The target is 3-hydroxybutyryl-CoA dehydrogenase from Geobacillus, possibly a single domain of it.

Target sequence: MAETIAVIGAGVMGSGIAQTAAMAGKTVHFYDVSETALQNGLASVEKSLRRFVKAGQLSEQEAEAALGRIRPATGSARRSFCASSLKPGI

Starting antibody Fv, with heavy (H:) and light (L:) chains each numbered sequentially: VH: QVQLQQSGAELARPGASVKLSCKATGYIFIMYYMQWVKQRPGQGMEWIGAIFPLSDETRYTQKFKGKATLTADKSSSTAFMQLRSLASEDSAVYYCARGGRIFSPYRGGYWGQGTTLTVSS VL: QAVVTQESALTTSPGETVTLTCRSSTGAVTDGHNVNWVQEKPDHLFTGLIGGTSNRFPGVPARFSGSLIGDKAALTITGAQTEDEAIYFCALVFNGELVFGGGTKLTVL

Co-folded model of the target and the binder:
């Protein structure tokens, strides 16, 4: 049961990785230097989770929990480096 | 600590528009719905609607569609409600309240202090 | 066109248990109605107490509990205190819209 990962970059790929890890039960520290890019990445995750719920692939509770595991932070966050070194096994 | 600081009292004339604000601190603004509620003496409490600042998704009670417009400014962590075509029945205290996450707009644990709007001729 | 009905007023004493109820005109209240309880104290001081029928918000005293009793939602205050004198609103979700009850004025004497 992997607990915490860091995702650096909130583009299309980073957002997809963050979502997939969060749906698998992992806590995700989700970083970008651009607050706008981070907000856009989180918006795309939210829309994707809504589609999963509509398709019956997640419950609403599971989708809410997954989104809650994504911990966003912007450029000054030192935790992305520390979170990578603190998580057990990747 | 969660705080919702609303803009000050407004005095407006019939037919005008007003934009009320709700500044959020102490939490990640874009991850929670922000709800808006109207309170008039004798009319009780009315839910206006909610906005999810991350996606700008909005929900409105039917009677407030066309009357209220909810927006959010992510950079200032501030939610806004514009009321148009003001009439005497729009005189009320308006509250913002933090909702839940993507499927839970209605959970209102934290409330602003209210903004009094007076519409007079 | 749902109507949410609450007692207009209730009186209790410090240390007593009091239950406020919340009824729907459409039928039995269920978890699907996403029951919320909100406290209003003087000078328009609103605090959320309960969401999702029974879940206390952070910082809400344990004496406040939410439940479904029969066809109604209920807010129970176990061991009422003088500072619990307030107006209590319930709210229910119908078709994606939150509908408030008229509020119950609780007097603690």
């Amino acid at each position: 049961m992997a607990e915490t990962i860091a995702v650096i970059g909130a583009g299309v790929m980073g957002s997809g990785i963050a979502q997939t890890a969060a749906m698998a039960g992992k806590t995700v520290h989700f970083y970008d230097v651009s607050e706008t890019a981070l907000q856009n990445g989180l918006a795309s995750v939210e829309k994707s989770l809504r589609r999963f719920v509509k398709a019956g692939q997640l419950s609403e509770q599971e989708a809410e929990a997954a989104l809650g595991r994504i911990r966003p932070a912007t450029g000054s966050a030192r935790r992305s480096f520390c979170a990578s070194s603190l998580k057990p096994g990747i | 600590q969660v705080q919702l600081q609303q803009s000050g009292a407004e005095l407006a004339r019939p037919g005008a528009s007003v934009k009320l604000s709700c500044k959020a601190t102490g939490y990640i603004f874009i991850m929670y719905y922000m709800q808006w509620v109207k309170q008039r003496p004798g009319q009780g409490m009315e839910w206006i609607g909610a906005i999810f600042p991350l996606s700008d998704e909005t929900r409105y009670t039917q009677k407030f569609k066309g009357k209220a417009t909810l927006t959010a400014d992510k950079s200032s962590s501030t939610a806004f409600m514009q009321l148009r075509s003001l009439a005497s029945e729009d005189s009320a205290v308006y509250y913002c309240a933090r909702g839940g996450r993507i499927f839970s707009p209605y959970r209102g644990g934290y409330w602003g202090q209210g903004t009094t709007l007076t519409v007079s001729s | 066109q749902a109507v949410v009905t609450q007692e207009s007023a209730l009186t209790t004493s410090p240390g007593e248990t009091v239950t406020l109820t919340c009824r729907s005109s459409t039928g039995a209240v269920t978890d699907g109605h996403n029951v919320n309880w909100v406290q209003e104290k003087p000078d328009h001081l609103f605090t959320g107490l309960i969401g999702g029928t029974s879940n206390r918000f952070p910082g809400v005293p344990a004496r406040f509990s939410g439940s479904l009793i029969g066809d109604k939602a209920a807010l129970t205050i176990t061991g009422a205190q003088t500072e619990d004198e307030a107006i209590y609103f319930c709210a229910l979700v119908f078709n994606g819209e939150l509908v408030f009850g008229g509020g119950t004025k609780l007097t603690v004497l």

All structures and outcomes here are computed, and no binding has been measured.

## Variant 1: H:Ile30His

The first replacement is H:Ile30His in CDR-H1, where isoleucine rests against target Gln39. The variant underperforms the starting design in silico and cannot be placed reliably on the target. A polar imidazole may be a poor substitute for a compact aliphatic contact.

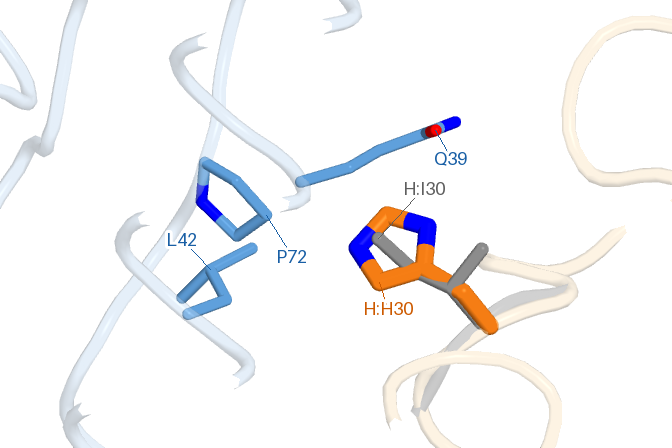
H:Ile30His is overlaid on the earlier pose near Gln39, Leu42 and Pro72, with the old side chain gray, the new one orange and target residues blue. Only one of the repeated predictions is pictured each time, with dashes for its possible hydrogen bonds; the discussion ignores those that don't recur across predictions.

## Variant 2: H:Arg101Thr

In CDR-H3, H:Arg101Thr removes a long side chain lying against target Glu64 and Gly68. In silico, it underperforms the incumbent, still the starting design. No dependable pose emerges, and one possibility is that a β-branched residue constrains the loop unfavorably.

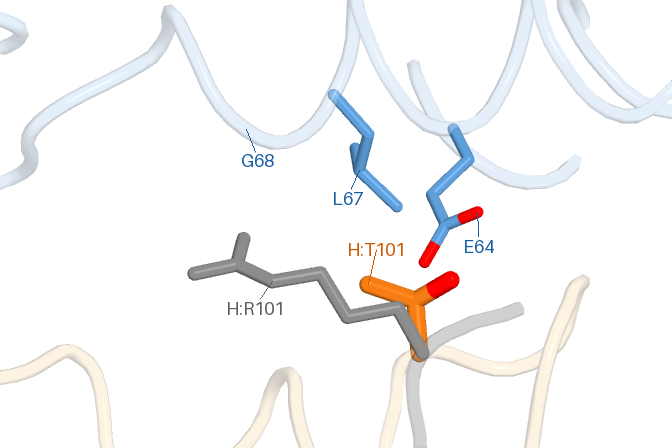
H:Arg101Thr is shown with target Glu64, Leu67 and Gly68.

## Variant 3: H:Tyr33Asp, H:Leu54Gln and H:Ile102Trp

This variant combines H:Tyr33Asp, H:Leu54Gln and H:Ile102Trp. The tyrosine hydrogen-bonds to target Arg50, and the leucine, in CDR-H2, touches Gln39, Leu42 and Ala43. The isoleucine meets Glu46 and Leu67 while its backbone bonds to Arg50. The combination underperforms in silico, with its placement uncertain. Shortening, added polarity and added bulk could each contribute.

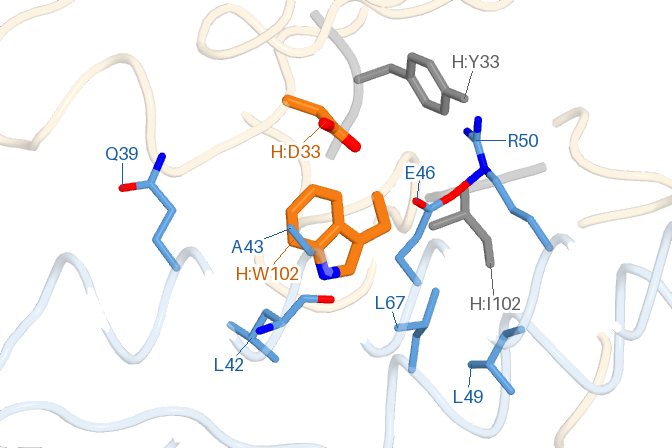
H:Ile102Trp and H:Tyr33Asp appear with target residues including Glu46, Arg50 and Leu67.

## Variant 4: H:Met31Leu

H:Met31Leu exchanges one hydrophobic side chain for another where CDR-H1 touches target Leu67. The variant performs about as well as the incumbent in silico and is not retained. Leucine contacts target Leu42 instead, which suggests an even trade of nonpolar contacts.

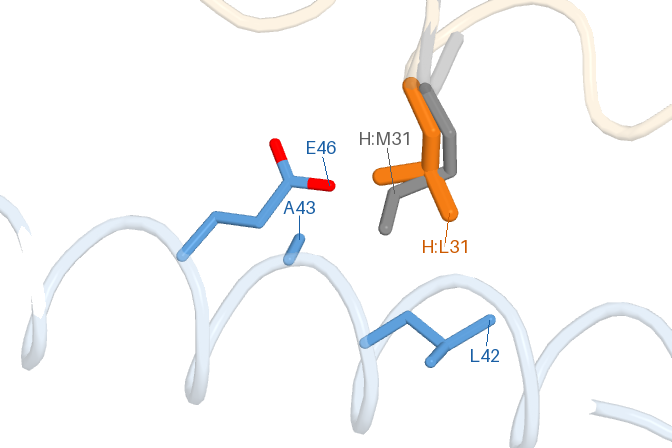
H:Met31Leu is shown near target Leu42, Ala43 and Glu46, with the old binder overlaid on the new pose.

## Variant 5: H:Ile102Lys

H:Ile102Lys introduces a charge at the residue that touches target Glu46 and Leu67 and bonds through its backbone to Arg50. The result underperforms in silico. Without a trustworthy pose the reason is tentative, but lysine may be costly to bury beside Leu67 and Arg50, despite the nearby glutamate.

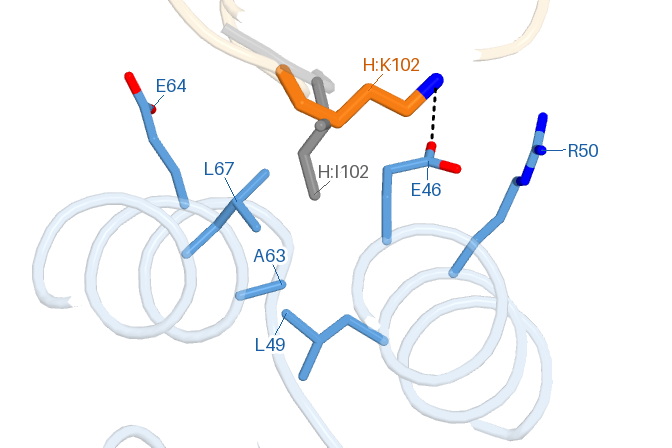
H:Ile102Lys is drawn among target Glu46, Leu49, Arg50, Ala63, Glu64 and Leu67.

## Variant 6: H:Phe103Tyr

H:Phe103Tyr adds a hydroxyl to the CDR-H3 ring that lies against target Arg50, Val53, Glu60 and Ala63. This variant outperforms the starting design in silico and becomes the incumbent. Tyrosine keeps the contacts with Val53, Glu60 and Ala63 but loses Arg50 in this model, and H:Arg101 lets go of Glu64. The contacts do not explain the gain, although a hydroxyl may suit a site bordered by charges.

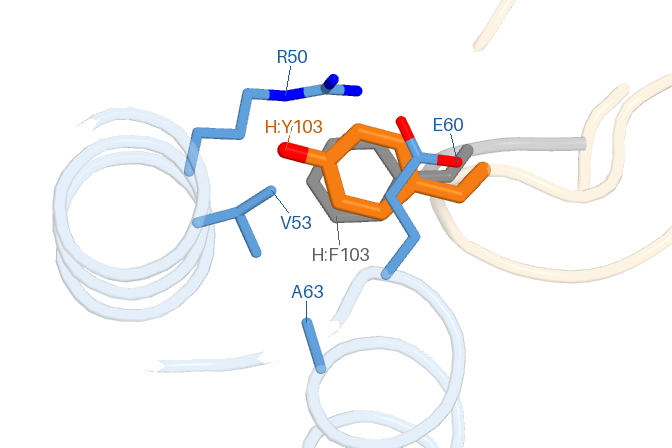
H:Phe103Tyr is shown against target Arg50, Val53, Glu60 and Ala63.

## Variant 7: H:Tyr103Arg

H:Tyr103Arg puts a flexible cation in place of the ring touching target Val53, Glu60 and Ala63. It underperforms in silico by a wide margin and yields no credible pose. Arginine could in principle pair with Glu60, but it probably covers Val53 and Ala63 less well and may be repelled by Arg50.

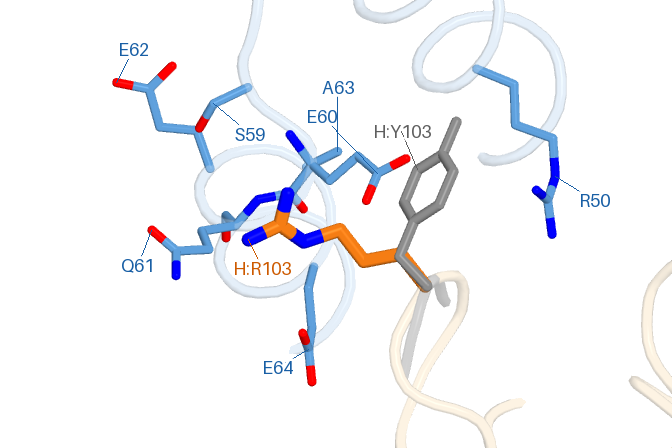
H:Tyr103Arg is overlaid on the earlier pose near target Arg50, Glu60, Ala63 and Glu64.

## Variant 8: H:Leu54Ile

H:Leu54Ile moves the branch point of a side chain that, in the incumbent, touches target Leu42, Ala43 and Glu46. In silico the variant outperforms the incumbent, and the replacement is carried forward. Isoleucine touches the same helical residues. Elsewhere, H:Arg101 regains Glu64 and forms a salt bridge with it, while H:Ser104 loses its hydrogen bond to that glutamate. The gain may reflect a subtly better fit against the helix or this rearrangement in CDR-H3.

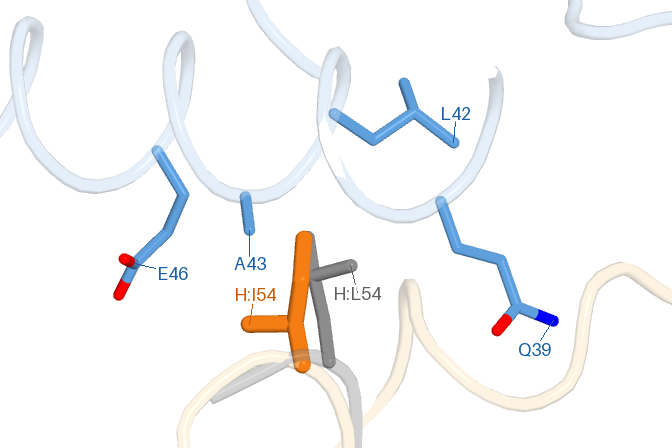
H:Leu54Ile is shown beside target Gln39, Leu42, Ala43 and Glu46.

## Variant 9: H:Tyr33Lys, H:Ser55Arg and H:Arg107Lys

H:Tyr33Lys, H:Ser55Arg and H:Arg107Lys are made together. The tyrosine hydrogen-bonds to target Arg50, the serine only grazes Glu46, and the arginine has no stable target contact. The variant severely underperforms in silico.

The pose shifts, with H:Arg55 forming salt bridges to Glu46 and Glu64, while neither lysine engages the target steadily. New contacts appear at Gln39, Leu67 and Ile70, but H:Met31 leaves Pro72, H:Phe52 leaves Glu46, and Arg50 loses both its tyrosine partner and its salt bridge with H:Glu57. The new ion pairs apparently cannot compensate for disrupting the original arrangement.

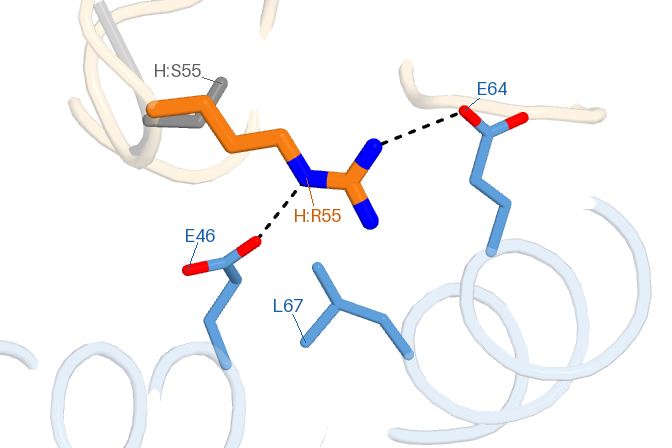
H:Ser55Arg appears with target Glu46, Glu64 and Leu67, with the old binder overlaid on the new pose.

## Variant 10: H:Tyr103Val

H:Tyr103Val shortens a side chain that now spans target Arg50, Val53, Glu60 and Ala63. The incumbent far outperforms this variant in silico. Its placement is unresolved, and valine is probably too short to bridge the two helices as the ring does.

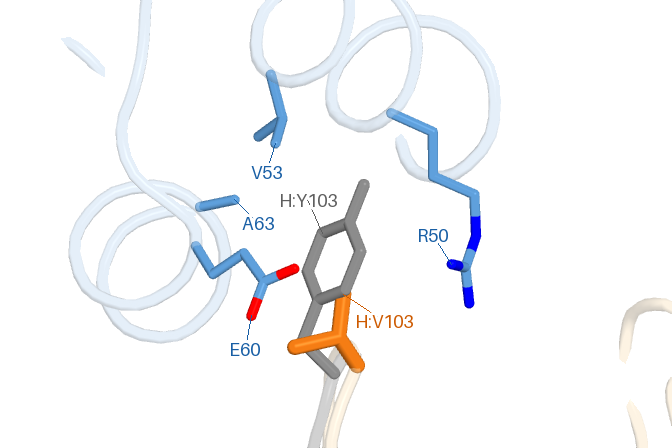
H:Tyr103Val is overlaid on the earlier pose with target Arg50, Val53, Glu60 and Ala63.

## Variant 11: H:Ile30Phe, H:Ser55Gly and H:Arg107Leu

This variant joins H:Ile30Phe, H:Ser55Gly and H:Arg107Leu. The isoleucine touches target Gln39, the serine brushes Glu46, and the arginine makes no lasting contact. Together they underperform heavily in silico, leaving no reliable pose. A ring at H:30 may fit poorly, as histidine also suggests, but altered loop conformations at the other positions could equally be responsible.

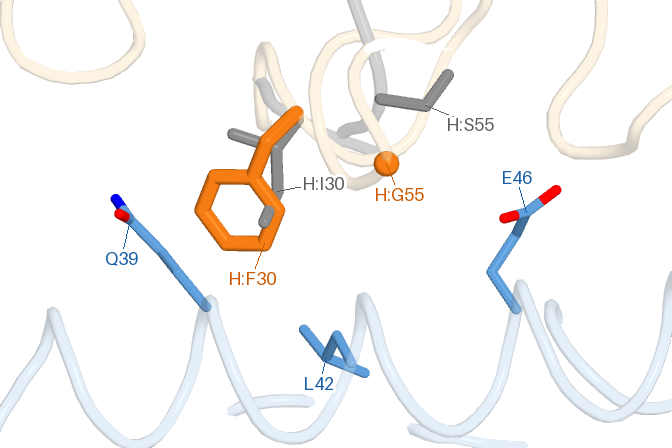
H:Ile30Phe and H:Ser55Gly are shown with target Gln39, Leu42 and Glu46.

## Variant 12: H:Met31Tyr, H:Arg101Gly and H:Ile102Leu

H:Met31Tyr, H:Arg101Gly and H:Ile102Leu alter CDR-H1 and CDR-H3 together. In the incumbent, the methionine touches target Leu67 and Pro72. The arginine lies along Glu64, Leu67 and Gly68, with a salt bridge to Glu64, and the isoleucine sits among Glu46, Arg50, Ala63, Glu64 and Leu67. The variant outperforms the incumbent in silico, and all three replacements are retained.

H:Tyr31 covers Leu67, Gly68, Ile70 and Pro72 and hydrogen-bonds to the backbone of Ile70, where the target helix gives way to a strand. H:Gly101 only skims Glu64. H:Leu102 trades Leu67 for Leu49 and makes a backbone hydrogen bond to Arg50. Elsewhere, the H:Tyr103 backbone bonds to Glu64, H:Ile54 exchanges Ala43 for Leu67, and framework H:Lys74 touches Gln39 as H:Ile30 leaves it.

Tyrosine may fill space that the arginine vacates, while glycine may give the loop a freedom that threonine does not. No single replacement can be credited, but the arginine salt bridge is evidently dispensable in this setting.

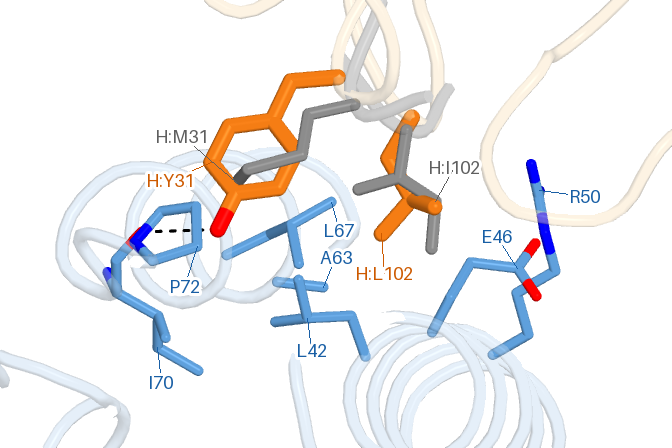
H:Ile102Leu and H:Met31Tyr appear with target residues including Glu46, Arg50, Leu67, Ile70 and Pro72.

## Variant 13: H:Tyr31Met, H:Glu57Tyr and H:Tyr103His

Here H:Tyr31Met is combined with H:Glu57Tyr and H:Tyr103His. H:Tyr31 covers the target from Leu67 to Pro72, the glutamate pairs with Arg50, and H:Tyr103 bridges the helices. In silico, the set underperforms markedly and cannot be positioned with confidence. It removes the hydroxyl that bonds to Ile70, a complementary charge and some ring surface at once, so the cost cannot be apportioned.

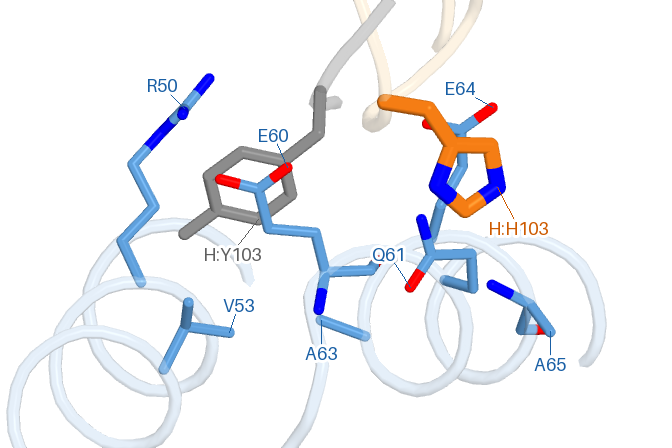
H:Tyr103His is overlaid on the earlier pose near target Arg50, Val53, Glu60, Ala63 and Glu64.

## Variant 14: H:Tyr31Phe, H:Tyr33Phe and H:Phe52Ile

H:Tyr31Phe and H:Tyr33Phe remove hydroxyls from residues that hydrogen-bond to the target Ile70 backbone and Arg50, respectively, while H:Phe52Ile removes a ring resting on Glu46. This variant greatly underperforms in silico. No convincing pose is found. The missing hydrogen bonds are a plausible cause, though the change at H:52 may matter as much.

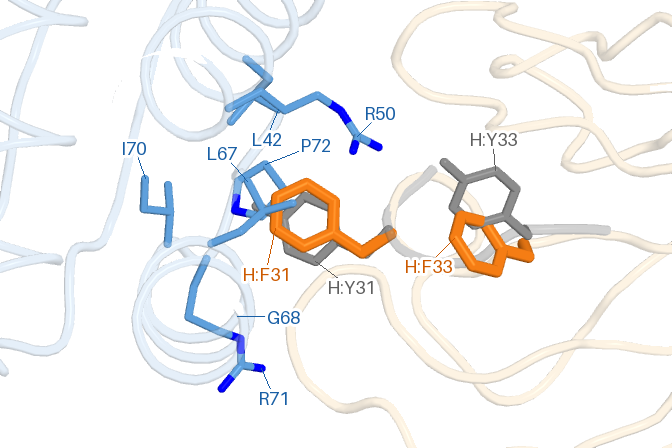
H:Tyr31Phe and H:Tyr33Phe are overlaid on the earlier pose near target Arg50, Leu67, Ile70 and Pro72.

## Variant 15: H:Ser104Asp

H:Ser104Asp alters a CDR-H3 serine that, in the incumbent, again hydrogen-bonds to target Glu64. The variant underperforms sharply in silico. Aspartate holds no stable contact, and H:Leu102 moves from Leu49 to Leu67. Because variant 8 advances despite losing the serine's bond, repulsion between carboxylates is a likelier explanation than the lost bond alone.

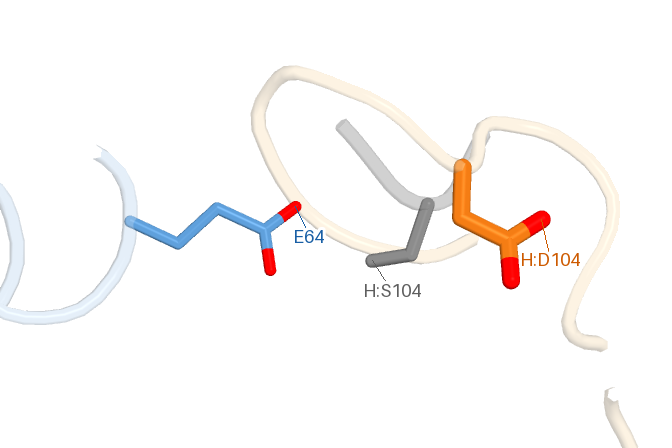
H:Ser104Asp is shown beside target Glu64.

## Variant 16: H:Tyr31Arg

H:Tyr31Arg replaces the ring that covers target Leu67, Gly68, Ile70 and Pro72 and bonds to the Ile70 backbone. In silico it underperforms the incumbent substantially. Arginine touches Gly68 and bonds to its backbone, but gives up the other contacts and approaches target Arg71, while H:Leu102 loses Leu49. Lost hydrophobic coverage and charge repulsion probably outweigh the new hydrogen bond.

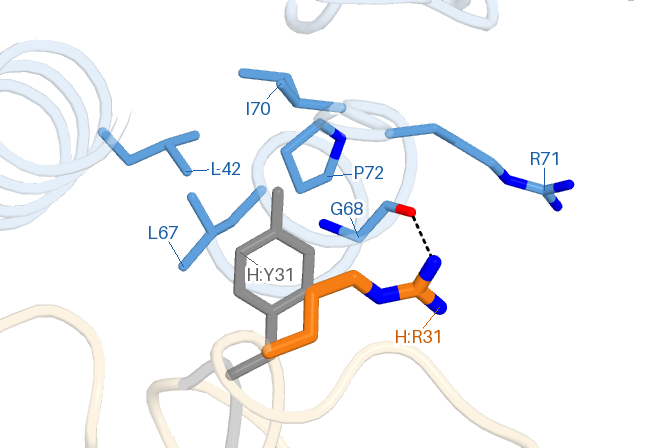
H:Tyr31Arg is drawn with target residues including Leu67, Gly68, Ile70, Arg71 and Pro72.

## Variant 17: H:Tyr103Trp

H:Tyr103Trp enlarges the residue that touches target Arg50, Val53, Glu60 and Ala63 and bonds through its backbone to Glu64. The variant falls far short, underperforming in silico without a well-defined pose. The indole may be too broad for a site that accommodates phenylalanine and tyrosine.

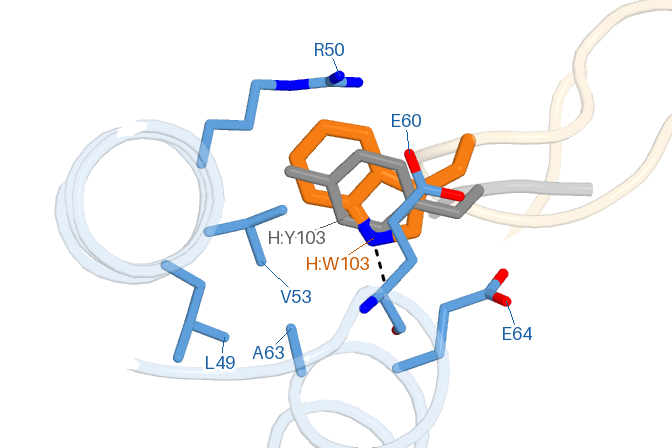
H:Tyr103Trp is shown among target Leu49, Arg50, Val53, Glu60, Ala63 and Glu64.

## The resulting design

Variant 12 is the best design overall, carrying H:Met31Tyr, H:Leu54Ile, H:Arg101Gly, H:Ile102Leu and H:Phe103Tyr. It far outperforms the starting design in silico, although its predicted interface is only moderately confident.

Final sequence: VH: QVQLQQSGAELARPGASVKLSCKATGYIFIYYYMQWVKQRPGQGMEWIGAIFPISDETRYTQKFKGKATLTADKSSSTAFMQLRSLASEDSAVYYCARGGGLYSPYRGGYWGQGTTLTVSS VL: QAVVTQESALTTSPGETVTLTCRSSTGAVTDGHNVNWVQEKPDHLFTGLIGGTSNRFPGVPARFSGSLIGDKAALTITGAQTEDEAIYFCALVFNGELVFGGGTKLTVL

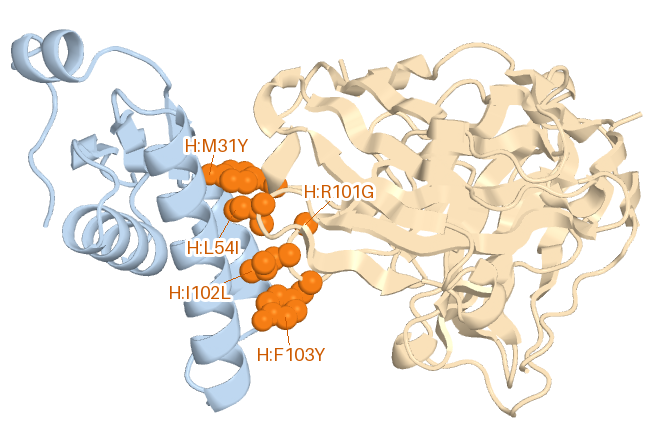
The final complex shows the target in pale blue, the binder in pale orange and the side chains that differ from the start as orange spheres.

The predictions favor a heavy-chain interface across two target helices and the adjoining strand. At H:103 they prefer a six-membered aromatic ring, with tyrosine ahead of phenylalanine, and at H:54 isoleucine against Leu42 and Glu46. They also favor tyrosine at H:31, glycine at H:101 and leucine at H:102, though only as a set. Polar anchors persist around these residues: H:Tyr33 and H:Glu57 hold target Arg50, and H:Ser104 bonds to Glu64. H:Phe52 remains against Glu46, but it, H:Tyr33 and H:Glu57 are never varied alone.

The predictions disfavor positive charge at H:31, H:102 and H:103, negative charge at H:104, histidine at H:30, threonine at H:101, and both valine and tryptophan at H:103. Although the target surface carries many charges, the models favor closely fitting neutral side chains with well-placed hydrogen bonds over added charge.